The target was the plasmid maintenance system killer protein.

Target sequence: MEKLAKRKLTMLHLAKNIDYLRTPPGNCLEALSGNRLAQYSIRVNKQYRICFRWIKGNAFDVEIVDYHR

Starting nanobody (VHH), numbered sequentially along the chain: DVQLVESGGGLVQPGGSLRLSCAASGFTFGYSSMGWFRQAPGKEREFIGAIDEDAGIFYYADSEQGRFTISRDNSKNTLYLQMNSLRPEDTAVYYCAKHIIRIDRRLIVTMYDYWGQGTLVTVSS

Predicted starting complex, target first:
Amino acid sequence: MEKLAKRKLTMLHLAKNIDYLRTPPGNCLEALSGNRLAQYSIRVNKQYRICFRWIKGNAFDVEIVDYHR
Amino acid sequence: DVQLVESGGGLVQPGGSLRLSCAASGFTFGYSSMGWFRQAPGKEREFIGAIDEDAGIFYYADSEQGRFTISRDNSKNTLYLQMNSLRPEDTAVYYCAKHIIRIDRRLIVTMYDYWGQGTLVTVSS
């Protein structure tokens, strides 16, 4: 999991446009709601996602979250 | 205390080539990548490409059409950007950057960015 998470975090850091993160489709880019309103997530594996805020082309408040449950 | 020193910029004719170098020093904790960016006058900074230093995987911006190649010399801890078939629109300040990722036991991610001073590339006849 850590190697895959790191690869996704690197991709997140290098993206200058939120639409860049829709590719590959396996990222499953998702805008969040509820207590994570104004956040997005991309998939790491079946259990974990990376959550972040997207502001002016950059990711902020980045964390790995157990989104499966 | 990561330091990045860029070199190799200058004036070049359209159609020409340049190789930029970025010498890196200092301790790296966690996971790291290094890459090249550029910023033309009046434009936002643009990603060119990067290497994941742990996995050895290269990433290039979709806008790059194979004219630029990133390589690394591990013995010199130096990242290169080979630029071919240069055009006037490639005129920009080129920056080397290093990105470090730390993940703590609570899965909180801390990211660090280190930037070189930039090296100017001018493509003009």
């Amino acid at each position: 999991m850590e190697k895959l998470a790191k690869r996704k975090l690197t991709m997140l850091h290098l993206a200058k446009n939120i639409d860049y993160l829709r590719t590959p489709p396996g990222n499953c880019l998702e805008a969040l709601s509820g207590n994570r309103l104004a956040q997005y997530s991309i998939r790491v594996n079946k259990q974990y996602r990376i959550c972040f805020r997207w502001i002016k082309g950059n990711a902020f408040d980045v964390e790995i979250v157990d989104y499966h449950r | 205390d990561v330091q990045l020193v860029e070199s190799g910029g200058g004036l070049v004719q359209p159609g020409g080539s340049l190789r930029l170098s970025c010498a890196a020093s200092g301790f790296t904790f966690g996971y790291s990548s290094m890459g090249w960016f550029r910023q033309a006058p009046g434009k936002e900074r643009e990603f060119i490409g990067a290497i994941d230093e742990d996995a050895g995987i290269f990433y290039y911006a979709d806008s790059e059409q194979g004219r630029f190649t990133i390589s690394r010399d591990n013995s010199k801890n130096t990242l290169y950007l080979q630029m071919n078939s240069l055009r006037p629109e490639d005129t920009a300040v080129y920056y080397c950057a290093k990105h470090i990722i730390r993940i703590d036991r609570r899965l909180i991610v801390t990211m660090y960015d280190y930037w070189g001073q930039g090296t100017l590339v001018t493509v003009s006849s």

All structures and binding effects described here were computed, and none was measured.

Y31R/D52N/L107P, with one swap in each CDR, gave weaker predicted binding than the starting design, which served as the baseline. Neither nanobody could be placed reliably on the target, so contacts could not explain the drop. Chemically, the binder traded an aromatic ring for a positive charge, lost an acid and gained a proline, which has no backbone NH to donate.

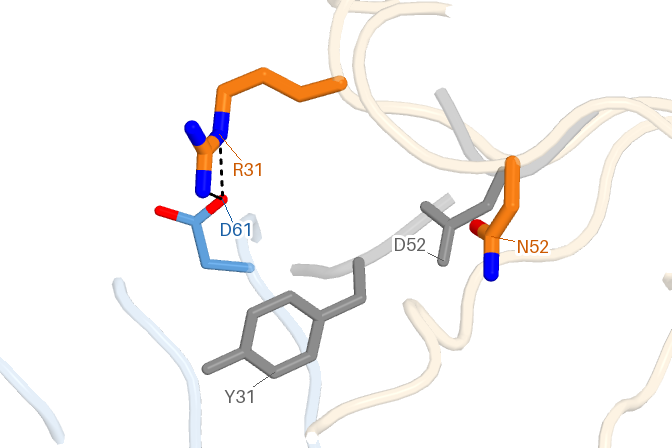
Y31R and D52N near target Asp61, with the old binder laid onto the new pose, old side chains in gray, new ones in orange and target residues in blue. The close-ups each come from a single predicted structure, whose polar contacts are dashed; the text counts only contacts that most of the models share.

Y31F/D52K/V109L was inferior to the baseline by the score. It removed a hydroxyl from CDR1, reversed a charge in CDR2 and lengthened an aliphatic side chain in CDR3. The binding orientation stayed uncertain, and the loss could not be assigned to any one swap.

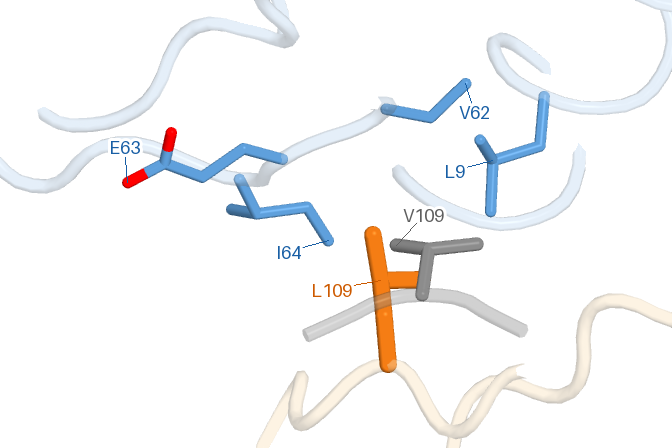
V109L shown with target Leu9, Val62, Glu63 and Ile64.

For Y31W/D54A/L107R, the predicted effect was negative. The binder received a larger ring in CDR1 and became more positive by losing Asp54 and gaining Arg107. Again, there was no dependable model of the complex from which to read a cause.

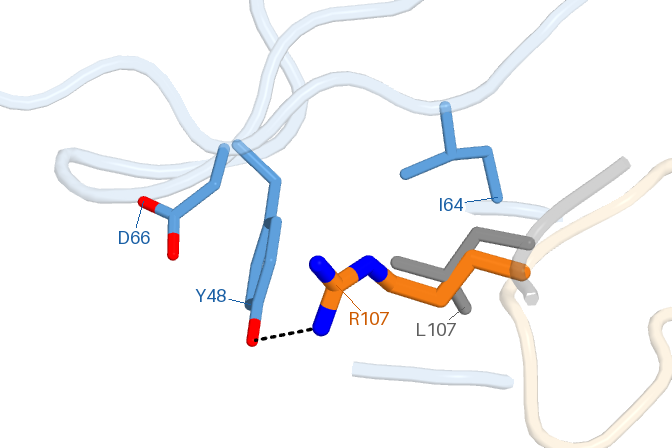
L107R shown with target Tyr48, Ile64 and Asp66.

The single swap D113Y was expected to reduce affinity. It replaced a small acid near the end of the binder's CDR3 with a bulky aromatic residue. The ring may have been too large for the position, but without a settled pose this remained a guess.

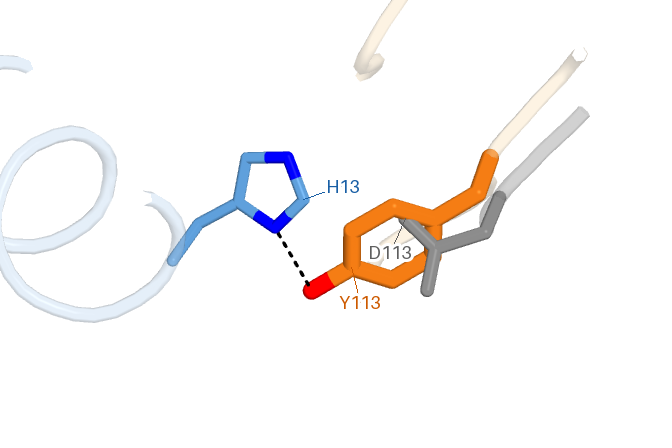
D113Y shown with target His13.

L107K on its own weakened predicted binding. A flexible, positively charged side chain took the place of a hydrophobic one in CDR3. All three variants that had replaced binder Leu107 had now fared worse, although only this one isolated the position, and its geometry was too uncertain to show why.

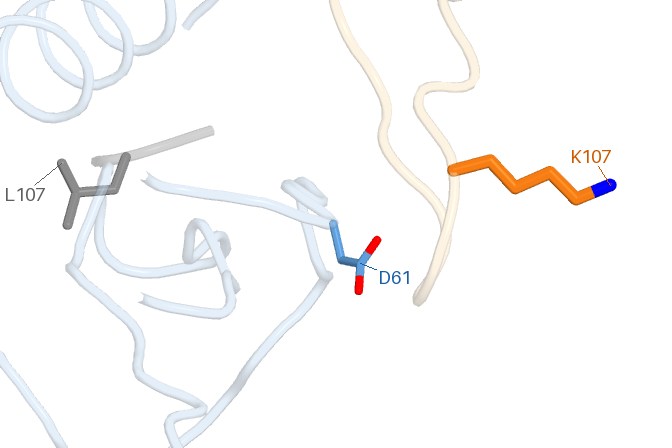
L107K near target Asp61, with the old binder laid onto the new pose.

D54S had a negative predicted effect, leaving the starting design as the baseline. Serine kept this CDR2 position small and polar while removing its charge. That suggested the carboxylate was useful, though the unresolved complex identified no partner for it.

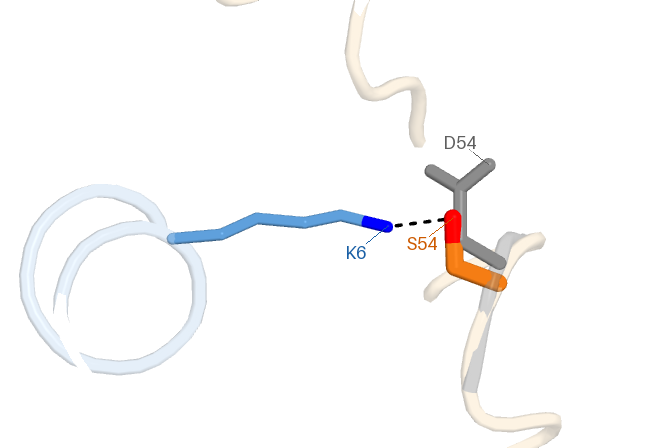
D54S shown with target Lys6.

With D113N, predicted binding was stronger. The nanobody now adopted a credible pose, in which its CDR3 residue Asn113 just grazed His13 on a target helix. The amide kept roughly the size of aspartate without the charge, a gentler change than the earlier tyrosine. So faint a contact did not by itself explain the gain. This variant became the baseline.

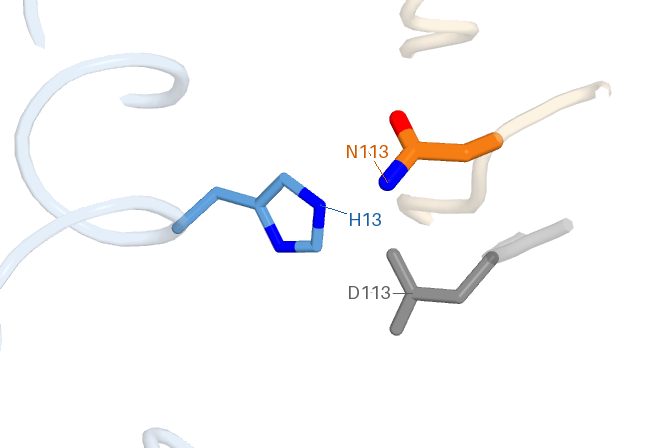
D113N shown with target His13.

D54L was expected to reduce affinity sharply. In the baseline, binder Asp54 had lightly brushed Arg7 on the target helix; with leucine there, the complex lost its defined orientation. Both serine and leucine had now done worse as single swaps, consistent with a preference for negative charge beside this basic stretch of the target.

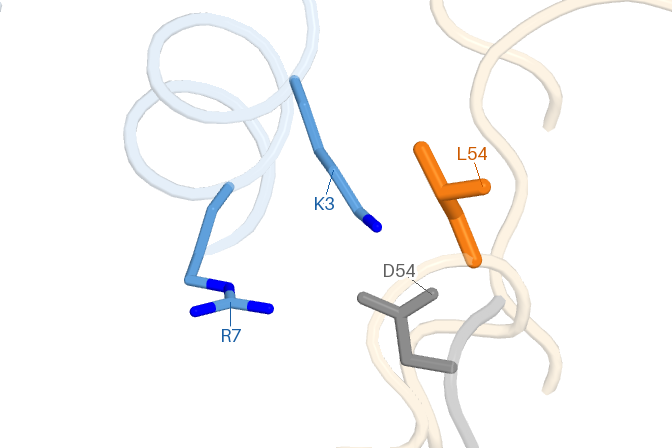
D54L near target Lys3 and Arg7, with the variant laid onto the earlier design's pose.

I103F/V109I/N113D, all in CDR3, was far inferior by the score. Binder Ile103 had rested against target Leu9 and Ile64. Binder Val109 had contacted target Leu9, Val62, Glu63 and Ile64, and shared a backbone hydrogen bond with that Val62. Together they covered a largely hydrophobic patch between the target's helix and strand. The variant had no trustworthy pose. Larger side chains may have crowded the patch, but the favorable swap at binder position 113 had also been undone, so the causes could not be separated.

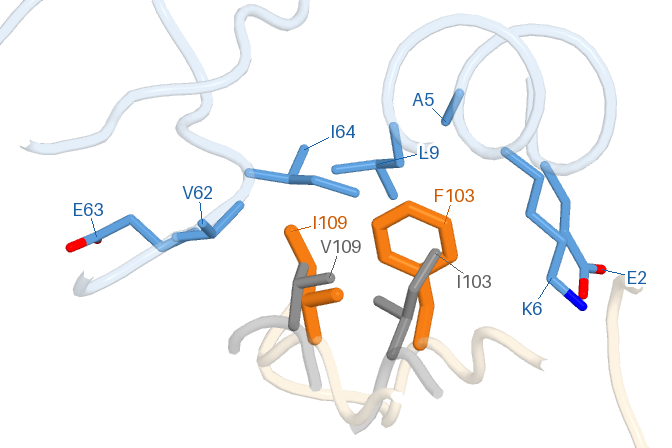
V109I and I103F near target Leu9, Val62, Glu63 and Ile64, with the variant laid onto the earlier design's pose.

E53D/M111F/N113D made predicted binding much stronger. In CDR3, binder Met111 had packed only against target Leu9, whereas Phe111 reached target Leu9, His13 and Val62. A broad, rigid ring plausibly suited this surface of aliphatic side chains and an imidazole. The restored binder Asp113 formed a hydrogen bond to target His13, which asparagine had only skimmed. At binder position 53 in CDR2, neither acid held a consistent contact.

The contacts pointed toward the CDR3 pair, although no swap was isolated. Since Asp113 had been less favorable than asparagine in the starting binder, its value may have depended on its neighbors. The variant, now differing from the start only by E53D/M111F, became the baseline.

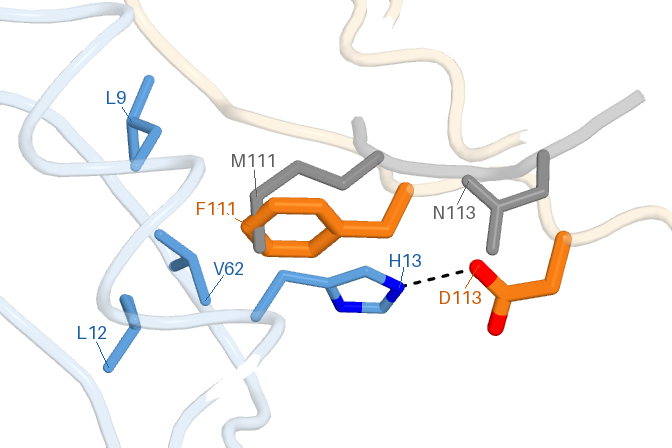
M111F and N113D shown with target Leu9, Leu12, His13 and Val62.

The predicted effect of Y59F/I103L/V109Y was strongly negative. Binder Tyr59 in CDR2 had lain against target Thr10, Met11 and Leu14, while binder Ile103 and Val109 covered the patch around target Leu9 and Ile64. After the swaps, the nanobody could no longer be positioned with confidence. Replacing valine with tyrosine was the largest change in size and may have disturbed the backbone pairing with target Val62. The lost hydroxyl and the altered branching at the other two sites could also have contributed.

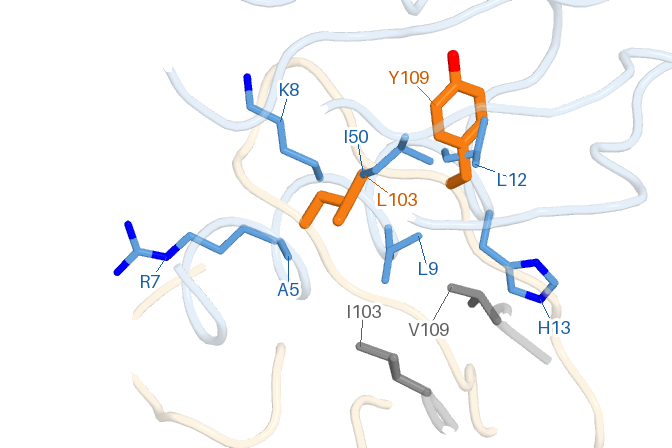
V109Y and I103L with target residues including Leu9, Leu12 and His13, with the variant laid onto the earlier design's pose.

Y31F/I57F/L107G left predicted binding about the same. In CDR1, binder Phe31 kept the tyrosine's contact with target Lys6 and added one with target Glu2. In CDR2, binder Phe57 leaned on target Arg7, as isoleucine had. Binder Gly107 gave up side-chain packing against target Ile64 but retained the backbone hydrogen bond to it, which needs no side chain. A gain in CDR1 may have offset a loss in CDR3, or each swap may have mattered little. The baseline was kept.

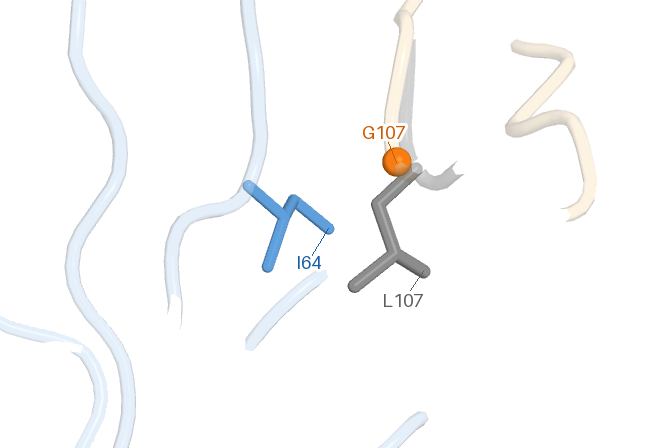
L107G shown with target Ile64.

Predicted binding was much weaker for Y31L/I57Q/F111L, and no reliable pose remained. The binder lost two aromatic rings: Tyr31, which had packed against target Lys6, and Phe111, which had spanned target Leu9, His13 and Val62. Its Ile57, beside target Arg7, also became polar. Leucine preserved hydrophobicity at the aromatic sites but offered no flat face, a possible reason for the drop that the triple swap could not confirm.

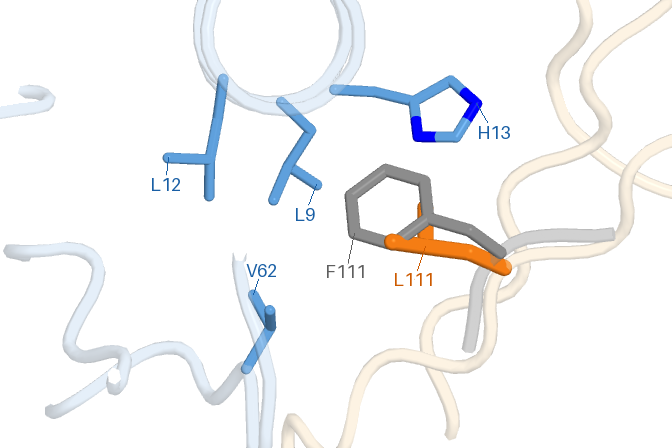
F111L shown with target Leu9, Leu12, His13 and Val62.

Y31F/A55D/H99I was expected to enhance affinity. Binder Phe31 again reached target Glu2 as well as Lys6. Binder Asp55 in CDR2 made glancing contact with target Lys3, where alanine had had no regular partner, and so placed another acid near the basic end of the helix. At the base of CDR3, binder Ile99 kept histidine's packing against target His13 and extended it to target Leu14, a natural match for an aliphatic side chain.

The interface also shifted elsewhere. The binder's framework Phe37 met target Leu14, and its Asp113 added packing against target His13. Meanwhile, binder Ile57 let go of target Arg7, and binder Tyr59 left target Thr10 and Leu14. Better hydrophobic coverage and charge matching were both plausible explanations, and the three swaps were carried forward together as the baseline.

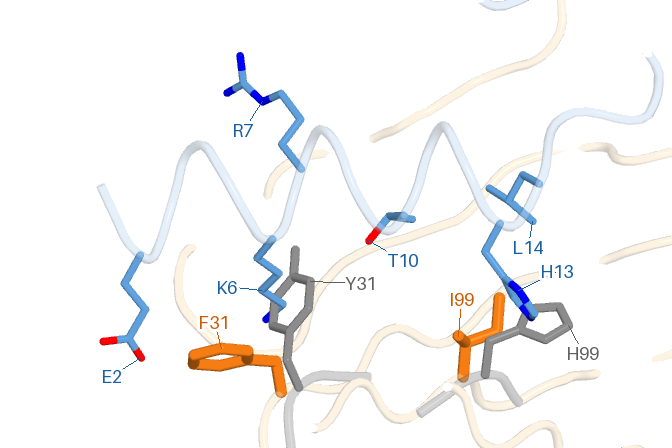
Y31F and H99I shown with target Glu2, Lys6, Arg7, Thr10, His13 and Leu14.

By the score, D53E/I101Y/I108N was far inferior. In this baseline, binder Asp53 formed a salt bridge with target Lys6. Glutamate carried the same charge but held no lasting contact, suggesting that side-chain length mattered. In CDR3, binder Ile101 had packed against target Leu9 and Thr10; tyrosine kept the former, lost the latter, and both packed against target Lys6 and hydrogen-bonded to its backbone. Binder Asn108 only skimmed target Val62 and Glu63, whereas isoleucine had rested on that glutamate.

New contacts appeared from binder Ser33, Ile57 and Tyr59 to target Thr10, Arg7 and Met11, respectively. Even with the added hydrogen bond, they evidently did not make up for what was lost.

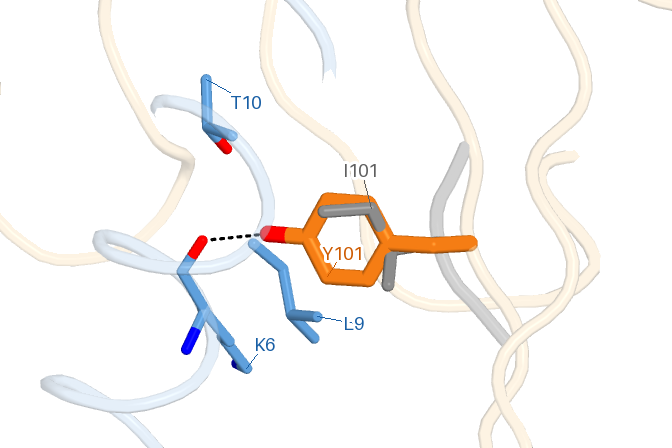
I101Y shown with target Lys6, Leu9 and Thr10.

S33H/L107V/F111T had a large negative predicted effect and left the binding orientation unresolved. Binder Ser33 in CDR1 had sat just within reach of target Lys6 and Thr10, where histidine may have lacked room. Valine shortened binder Leu107, which had packed against target Ile64, and small, polar threonine replaced the ring of binder Phe111. Since even glycine had been tolerated at position 107 in another combination, the other two swaps seemed the likelier causes.

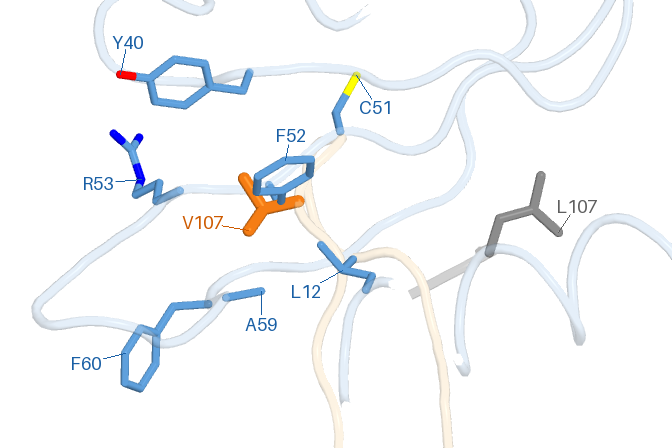
L107V with target residues including Tyr40, Phe52 and Phe60, with the variant laid onto the earlier design's pose.

F111H alone was expected to reduce affinity greatly. Binder His111 still packed against target His13 but lost phenylalanine's contacts with target Leu9 and Val62. Binder Ile108 also came away from target Glu63, while binder Ile57 and Tyr59 picked up target Arg7 and Met11, respectively. This swap isolated the importance of position 111. A flat ring was apparently insufficient, and the site seemed to need the size and hydrophobicity of phenylalanine as well.

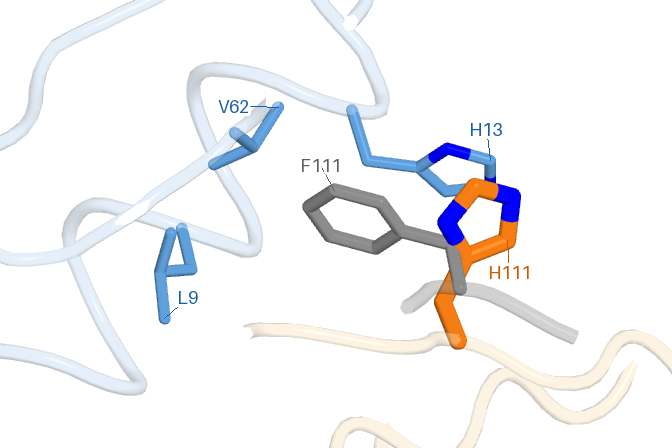
F111H shown with target Leu9, His13 and Val62.

F31A/D54R/V109I gave much weaker predicted binding. Binder Ala31 no longer reached target Glu2 or Lys6. Binder Arg54 lost the aspartate's salt bridge to target Lys6 and found no stable partner, as might be expected of a positive charge beside a basic surface. Binder Ile109 preserved valine's packing and backbone hydrogen bond and added target Glu63. Elsewhere, binder Ile108 lost that glutamate and binder Ile103 gained target Lys6. The missing ring and reversed charge were the likelier causes, in line with the earlier single swaps at position 54. The baseline stood.

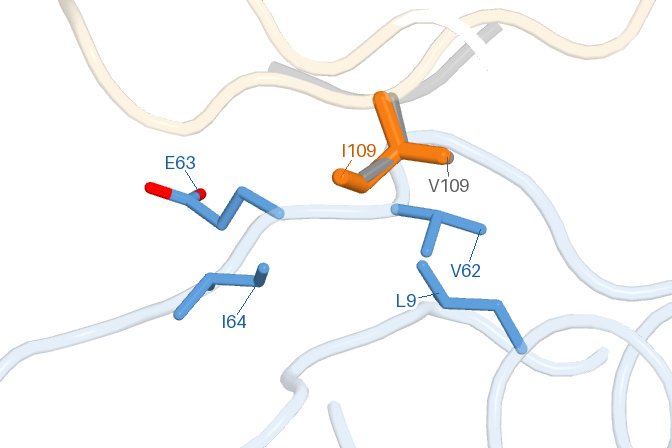
V109I shown with target Leu9, Val62, Glu63 and Ile64.

The best design overall carried Y31F/E53D/A55D/H99I/M111F relative to the start. Its predicted binding was much stronger than that of the starting nanobody, and its interface was modeled with moderate confidence.

Final sequence: DVQLVESGGGLVQPGGSLRLSCAASGFTFGFSSMGWFRQAPGKEREFIGAIDDDDGIFYYADSEQGRFTISRDNSKNTLYLQMNSLRPEDTAVYYCAKIIIRIDRRLIVTFYDYWGQGTLVTVSS

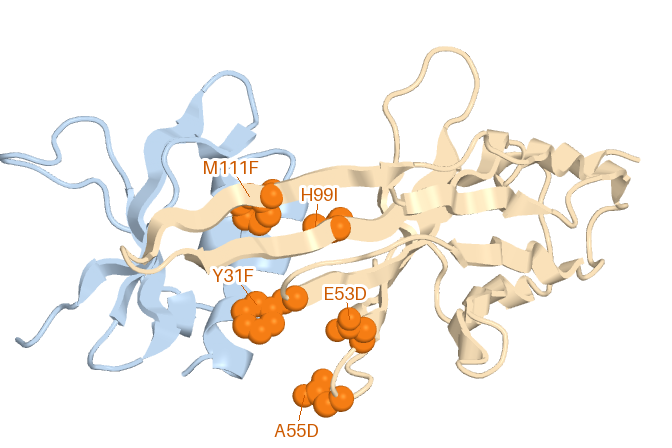
The whole final complex, with the target in pale blue, the binder in pale orange and side chains that differ from the start as orange spheres.

The predictions favored a hydrophobic CDR3 spanning the target's helix and strand. The clearest preference was for binder Phe111, against target Leu9, His13 and Val62. Around it, the binder's aliphatic Ile101, Ile103 and Val109 covered target Leu9, with the latter two also reaching target Ile64. The backbones of binder Leu107 and Val109 paired with target Ile64 and Val62, and binder Ile108 rested on target Glu63. Farther along the helix, binder Ile99 and framework Phe37 and Phe47 gathered around target Leu14. A small polar residue suited binder position 113, where aspartate hydrogen-bonded to target His13.

At the basic end of the helix, the models favored short acids in CDR2 and an aromatic ring in CDR1. Target Lys6 was the focus, forming salt bridges with binder Asp53 and Asp54, packing against binder Phe31 and Asp52, and hydrogen-bonding to the backbone of binder Ser32. Binder Tyr59 lay against neighboring target Arg7.

The predictions argued most directly against removing the acid at binder position 54 or placing a smaller, more polar residue at 111, and, in the starting binder, against lysine at 107 or tyrosine at 113. They also disfavored aromatic bulk at 101, 103 or 109 and loss of the ring at 31, although those cautions rested only on combined swaps.